Reading an antibody interface on a DUF3055 family protein

The surface covered by the binder had two parts: a loop carrying a lysine and two tyrosines, and a short, glutamate-rich stretch running from one helix through a loop into the next. It belonged to a DUF3055 family protein from Radiobacillus, possibly one domain of it.

Target sequence: MEANEMGKSFLEDKHIQIPARKVSFKGKYYRYDLLVVEEKEEDGNRIVLDLNGNRFTHMKLEDVEKEGFLEHALQLTEIEAEDIKPFLREILS

Starting antibody Fv: VH: QVQLVQSGAEVKKPGASVKVSCKASGYTFTSNIMNWVRQAPGQGLEWIGWIFPGDGETKYNEKFKGRVTMTRDTSISTAYMELSRLRSDDTAVYYCATRDEDGPDVWAYWGQGTLVTVSS VL: DIQMTQSPSSLSASVGDRVTITCKASQNVNNRLAWFQQKPGKAPKALIYSAFNLLSGVPSRFSGSGSGTDFTLTISSLQPEDFATYYCQQSLRAPYTFGQGTKLEIK

Co-folded model of the target and the binder:
Amino acid sequence: MEANEMGKSFLEDKHIQIPARKVSFKGKYYRYDLLVVEEKEEDGNRIVLDLNGNRFTHMKLEDVEKEGFLEHALQLTEIEAEDIKPFLREILS
Amino acid sequence: QVQLVQSGAEVKKPGASVKVSCKASGYTFTSNIMNWVRQAPGQGLEWIGWIFPGDGETKYNEKFKGRVTMTRDTSISTAYMELSRLRSDDTAVYYCATRDEDGPDVWAYWGQGTLVTVSS
Amino acid sequence: DIQMTQSPSSLSASVGDRVTITCKASQNVNNRLAWFQQKPGKAPKALIYSAFNLLSGVPSRFSGSGSGTDFTLTISSLQPEDFATYYCQQSLRAPYTFGQGTKLEIK
């Protein structure tokens, strides 16, 4: 009998299906590829994954306008953050 | 192939202005930020600012704001950097630089440089 | 402004040596760090972007490492054409800033 087998338990183990949007767009300066996942029962909240930068964050529409938020949360440059905002406004609205 | 060709060397007196040109070929001029950088003799590199030729938007290093103007002429794929009220410490080689339009955000292409000498 | 500090300011080495140059940023640059090589009378040449990635055509003896604020350029076996001045540069936020340079000289 293996110790791992006897000591292993999941705190939660659910199969879920969750709505997601895979979008690619060209901003003013660069191209962006995102996966946007809706969190169940969290009004307006999304998980936004930057597929090129391998970063993700939880985000609502109001977060897009917060100074420094996109740069910190997705590890974007100043230019990239400004470039992506119009598209995030549309996606999250 | 991307090429940036700059105007020739200039000698100026203090208080004058200089306008350096950078003619681009081999990529979509209107879709790429053009950076301007200078290097004083024996010194390091200093970013001056950028222009987006598509709409003429600019961003300047605050050190030069008020003395620098960046413009472009899209009909001849040429960017310009003008520095006014020159002083002796503006003596430097001035470079334009841009990225590969399909590549990463790094300045892969540079002009040959333009020496601007400001002598009293 | 983000300050970039390179060390050493100069170094002497022989062909075949392994050379390391360091770059320290005054704050996190989100790996938006490039390395440039410059020879006398020439424009800088980009070697590495995003801290780790070689540009096309750059020899594999060049490599970049580090994260956050501390970055290193390594030349694994120095060649005669590698004697130059090297600069790091951050592009996270304007003003984009360079290290003061590291002059690599033949011993």

All structures and outcomes here were computed by a predictive model, and none was tested experimentally.

Binder residues carry H: or L: for the heavy or light chain, numbered sequentially along each; unprefixed residues are the target's. Initially, the heavy chain met K28, Y29, Y30 and I79, and the light chain met Q75, T77, E78 and E80. Each candidate was compared with the parent, the best design so far, and displaced it only by improving on it.

The first candidate combined E to F at position H:57 with R to F at position L:93. H:E57 had formed a salt bridge with K28 and a hydrogen bond to Y29, while L:R93 had grazed E78. The binder was predicted to grip far worse. No reliable pose emerged; losing charges beside oppositely charged partners may have been responsible.

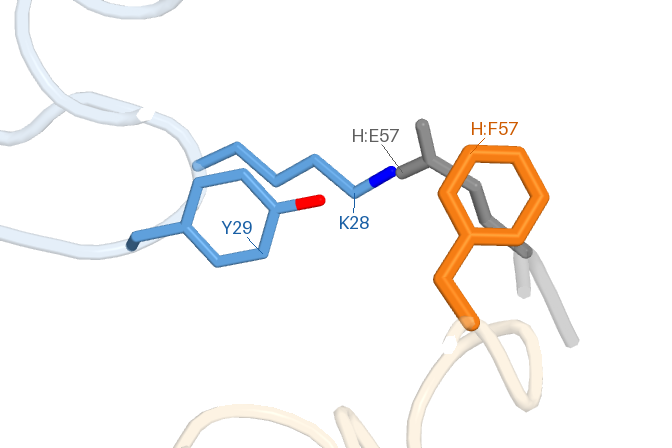
E to F at H:57 near K28 and Y29, with the old side chain gray, the new one orange and target residues blue. The close-ups each come from a single predicted structure, whose polar contacts are dashed; only those that persist from model to model count as bonds in the text.

Next came R to L at position H:99 and D to L at position H:105. Both originals had rested against Y30, with H:R99 hydrogen-bonding to the Y29 backbone and H:D105 to Y30. Predicted binding was weaker. The pose became uncertain, perhaps because leucine side chains cannot make either bond.

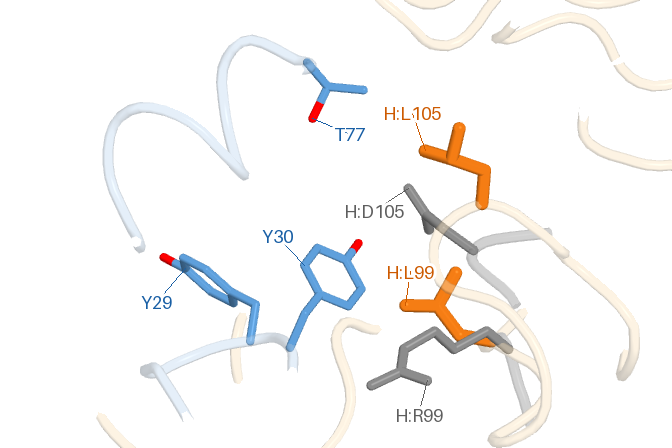
Leucines at H:99 and H:105, overlaid on the earlier pose, near Y29, Y30 and T77.

N to Y at position L:30 changed a residue lying against Q75. Modelled binding was enhanced, and this candidate became the parent. The tyrosine still lay against Q75, while L:R32 lost its packing on T77. The ring may have covered more surface, though the contacts alone did not explain the gain.

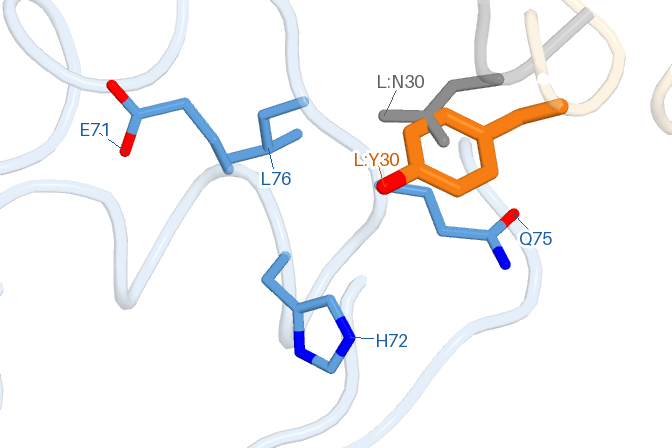
N to Y at L:30, with E71, H72, Q75 and L76.

I to M at position H:33 accompanied D to E at position H:105. H:I33 had touched Y29; H:D105 had bonded to Y30, close to the like charge of E80. The pair pushed predicted binding neither up nor down. Methionine additionally reached I79, and glutamate kept the Y30 contacts without crowding E80, for no apparent net benefit.

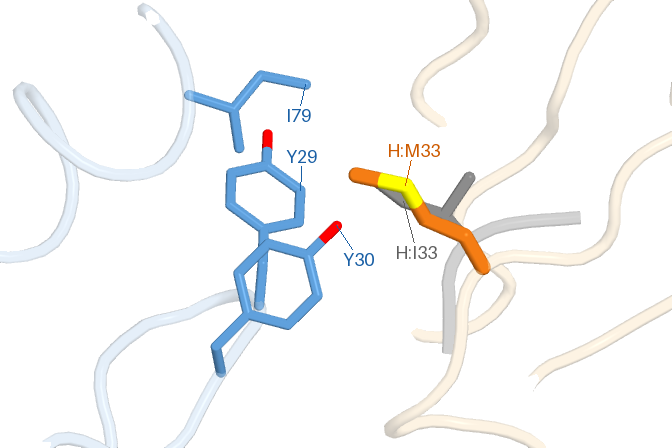
I to M at H:33, with Y29, Y30 and I79.

I to L at position H:33 again altered this neighbor of Y29. An equivalent binder was predicted. Leucine kept the contact, suggesting that several medium-sized hydrophobic side chains could serve.

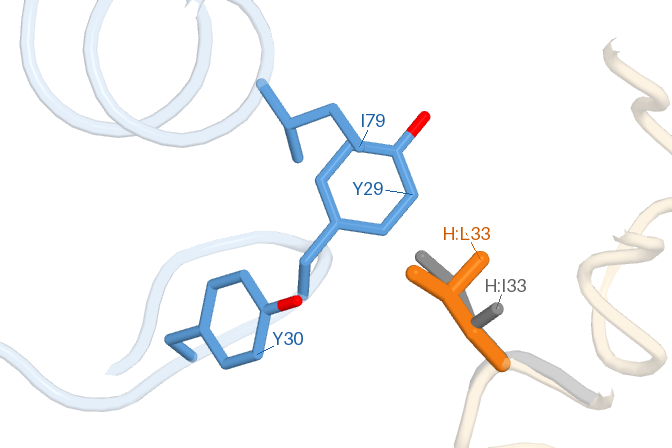
I to L at H:33 beside Y29, Y30 and I79.

R to K at position L:32 was paired with L to Q at position L:92. L:R32 had bonded to the Q75 backbone and formed a salt bridge with E80; L:L92 had leaned on T77. The modelled grip improved, making this the new parent. Lysine gave up the salt bridge but kept the Q75 bond and nestled against L76 and T77. Glutamine bonded to the L76 backbone, and its own backbone to that of E78. L:Y30 also gained contact with E71, and L:R93 with E78. A closer fit to the loop's backbone probably helped, although neither replacement could be credited alone.

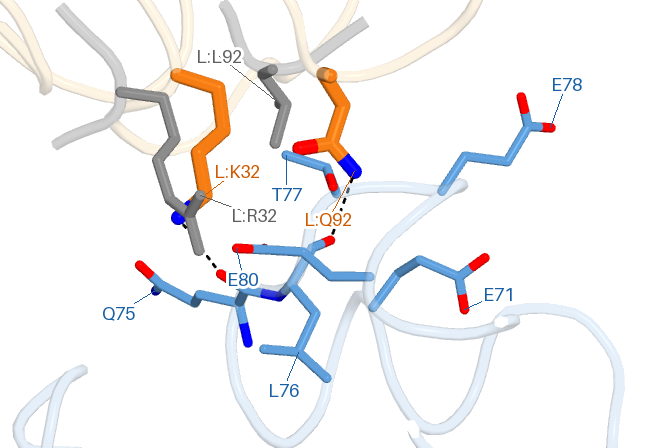
R to K at L:32 and L to Q at L:92, with E71, Q75 to E78, and E80.

R to K at position L:93 exchanged a residue now resting on E78. Predicted binding was essentially no different. Lysine retained the contact, as might be expected of another long, positive side chain.

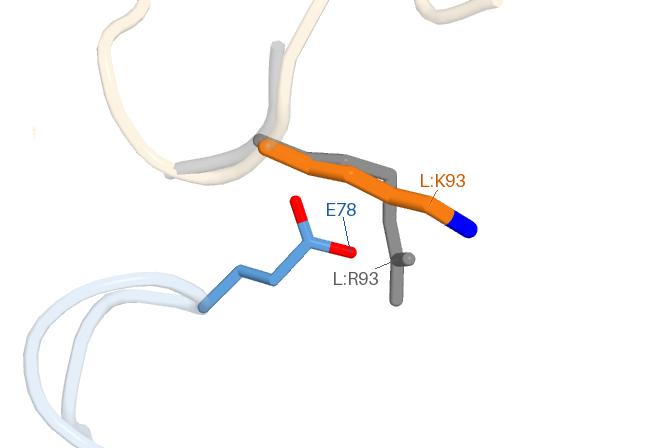
R to K at L:93 beside E78.

P to R at position H:104 was then combined with R to K at position L:93. The proline had no lasting target contact, while L:R93 had touched E78. Computed binding was diminished. L:K93 stayed on E78. H:R104 packed against Y30, Y32 and E80, made a backbone hydrogen bond to Y30, and formed salt bridges with D50 and E80; L:K32 also paired with E80. However, H:D105 lost its hold on Y30, which may have outweighed these additions.

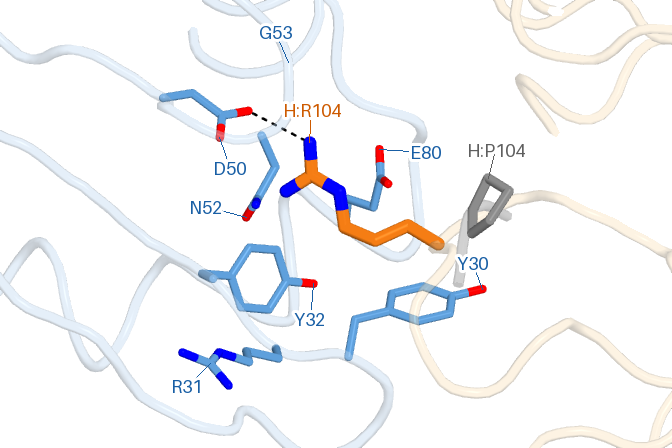
P to R at H:104, with the old binder overlaid on the new pose, among Y30, R31, Y32, D50, N52, G53 and E80.

R to N at position L:93 again changed the neighbor of E78. It pushed predicted binding downward. Asparagine still touched E78, and the L:A94 backbone gained a bond to it, so the contacts gave no clear explanation. Since lysine was tolerated, length or positive charge probably mattered.

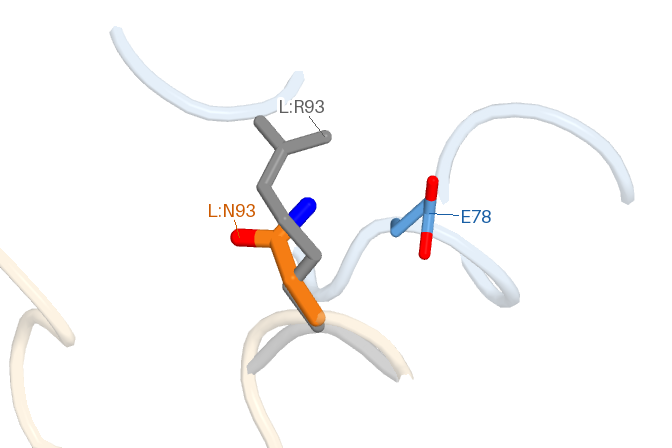
R to N at L:93 beside E78.

P to R at position H:104 was next tried alone, removing a proline with no stable target contact. An inferior binder was predicted. This time arginine found no lasting partner, and although L:K32 paired with E80, H:D105 again lost its packing on Y30. The rigid proline may have shaped CDR-H3 to position its neighbor.

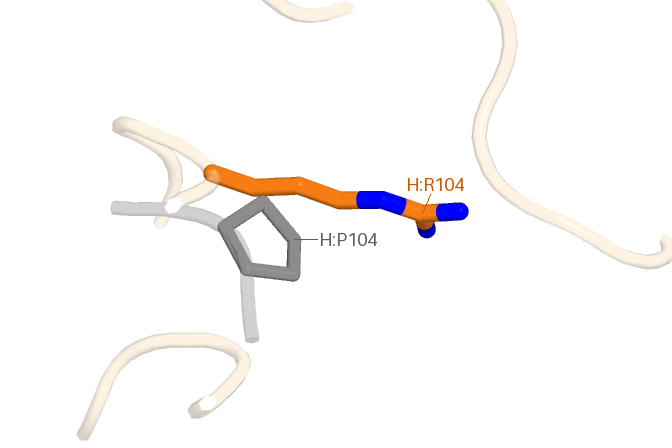
P to R at H:104, with no target residue close enough to draw.

E to D at position H:57 came with R to K at position L:93. The originals had contacted K28 and Y29, and E78, respectively. The predicted grip was about the same. Aspartate kept the K28 salt bridge but lost the Y29 bond, while lysine stayed on E78. Charge seemed more important at H:57 than that hydrogen bond.

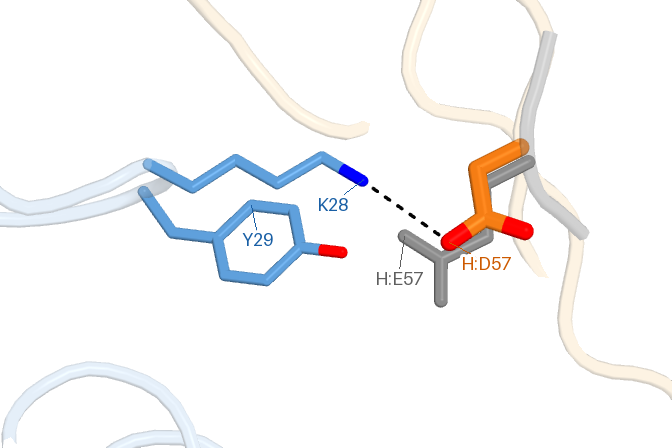
E to D at H:57 near K28 and Y29.

E to D at position H:57, the partner of K28 and Y29, was also paired with S to T at position L:91, which had only brushed T77. Modelled binding hardly differed. Aspartate again kept only the salt bridge, and L:A94 gained a backbone bond to E78. Threonine remained peripheral, probably explaining why its extra methyl group was tolerated.

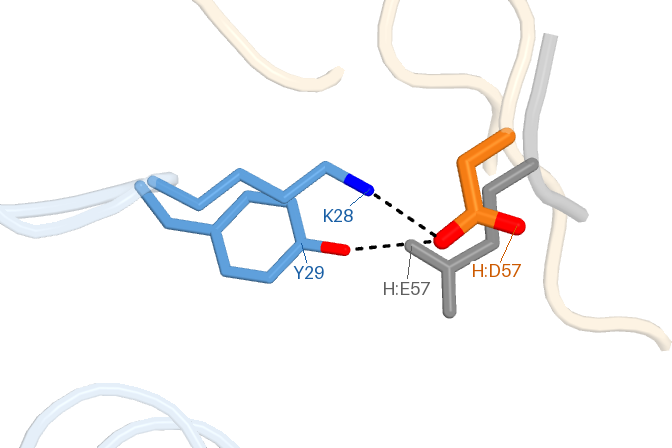
E to D at H:57, with K28 and Y29.

S to D at position H:31 changed a residue without persistent target contact. Predicted binding was preserved. Aspartate likewise found no partner, so the added charge apparently contributed little. H:R99 lost its bond to the Y29 backbone without evident cost.

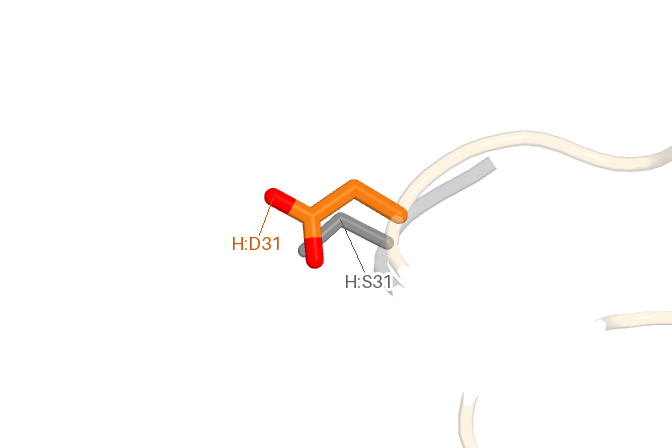
S to D at H:31, with no target residue near enough to show.

F to T at position H:52 removed a ring lying against K28 and Y29. Computed binding moved downward. Threonine touched only Y29, H:E57 now packed against K28, and H:R99 lost its Y29 bond. That bond had just seemed dispensable, so the missing aromatic surface was the likelier cause.

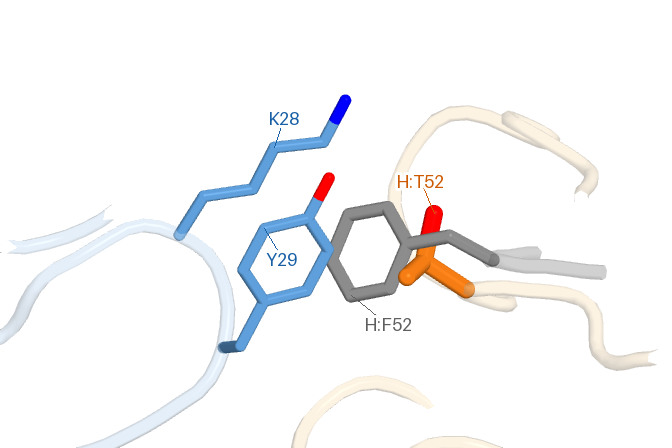
F to T at H:52 beside K28 and Y29.

E to D at position H:57 was joined by Q to N at position L:92. H:E57 had engaged K28 and Y29, and L:Q92 the backbones of L76 and E78. A far inferior binder was predicted. No trustworthy pose remained. Because the aspartate had been tolerated twice, suspicion fell on asparagine, perhaps too short to bond with L76 and too polar to pack as leucine had.

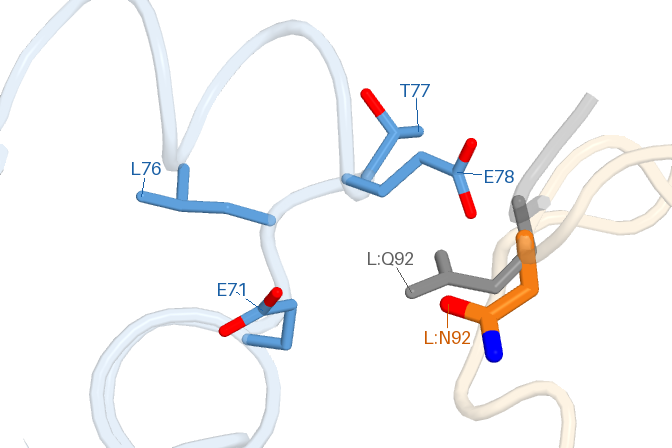
Q to N at L:92, with E71, L76, T77 and E78.

The best design therefore carried N to Y at position L:30, R to K at position L:32 and L to Q at position L:92. Its predicted binding was far better than the start's, with moderate confidence in the interface.

Final sequence: VH: QVQLVQSGAEVKKPGASVKVSCKASGYTFTSNIMNWVRQAPGQGLEWIGWIFPGDGETKYNEKFKGRVTMTRDTSISTAYMELSRLRSDDTAVYYCATRDEDGPDVWAYWGQGTLVTVSS VL: DIQMTQSPSSLSASVGDRVTITCKASQNVYNKLAWFQQKPGKAPKALIYSAFNLLSGVPSRFSGSGSGTDFTLTISSLQPEDFATYYCQQSQRAPYTFGQGTKLEIK

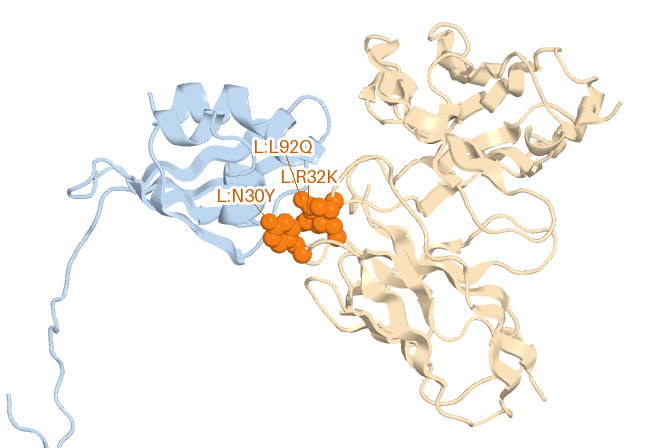
The final complex, target pale blue and binder pale orange, with side chains changed from the start as orange spheres.

Around K28, Y29 and Y30, the predictions favored an aromatic ring at H:52, acidic residues at H:57 and H:105, and a medium hydrophobic residue at H:33. H:W50, against Y29 and I79, and H:D55, paired with K28, supported the interface but were never varied. Along E71 to E78, they favored tyrosine at L:30, lysine at L:32 together with glutamine at L:92, and a long, positive side chain at L:93. They argued against hydrophobic pairs in place of the charges at H:57 and L:93 or H:99 and H:105, a small residue at H:52, arginine for the proline at H:104, and asparagine at L:93 or, probably, L:92.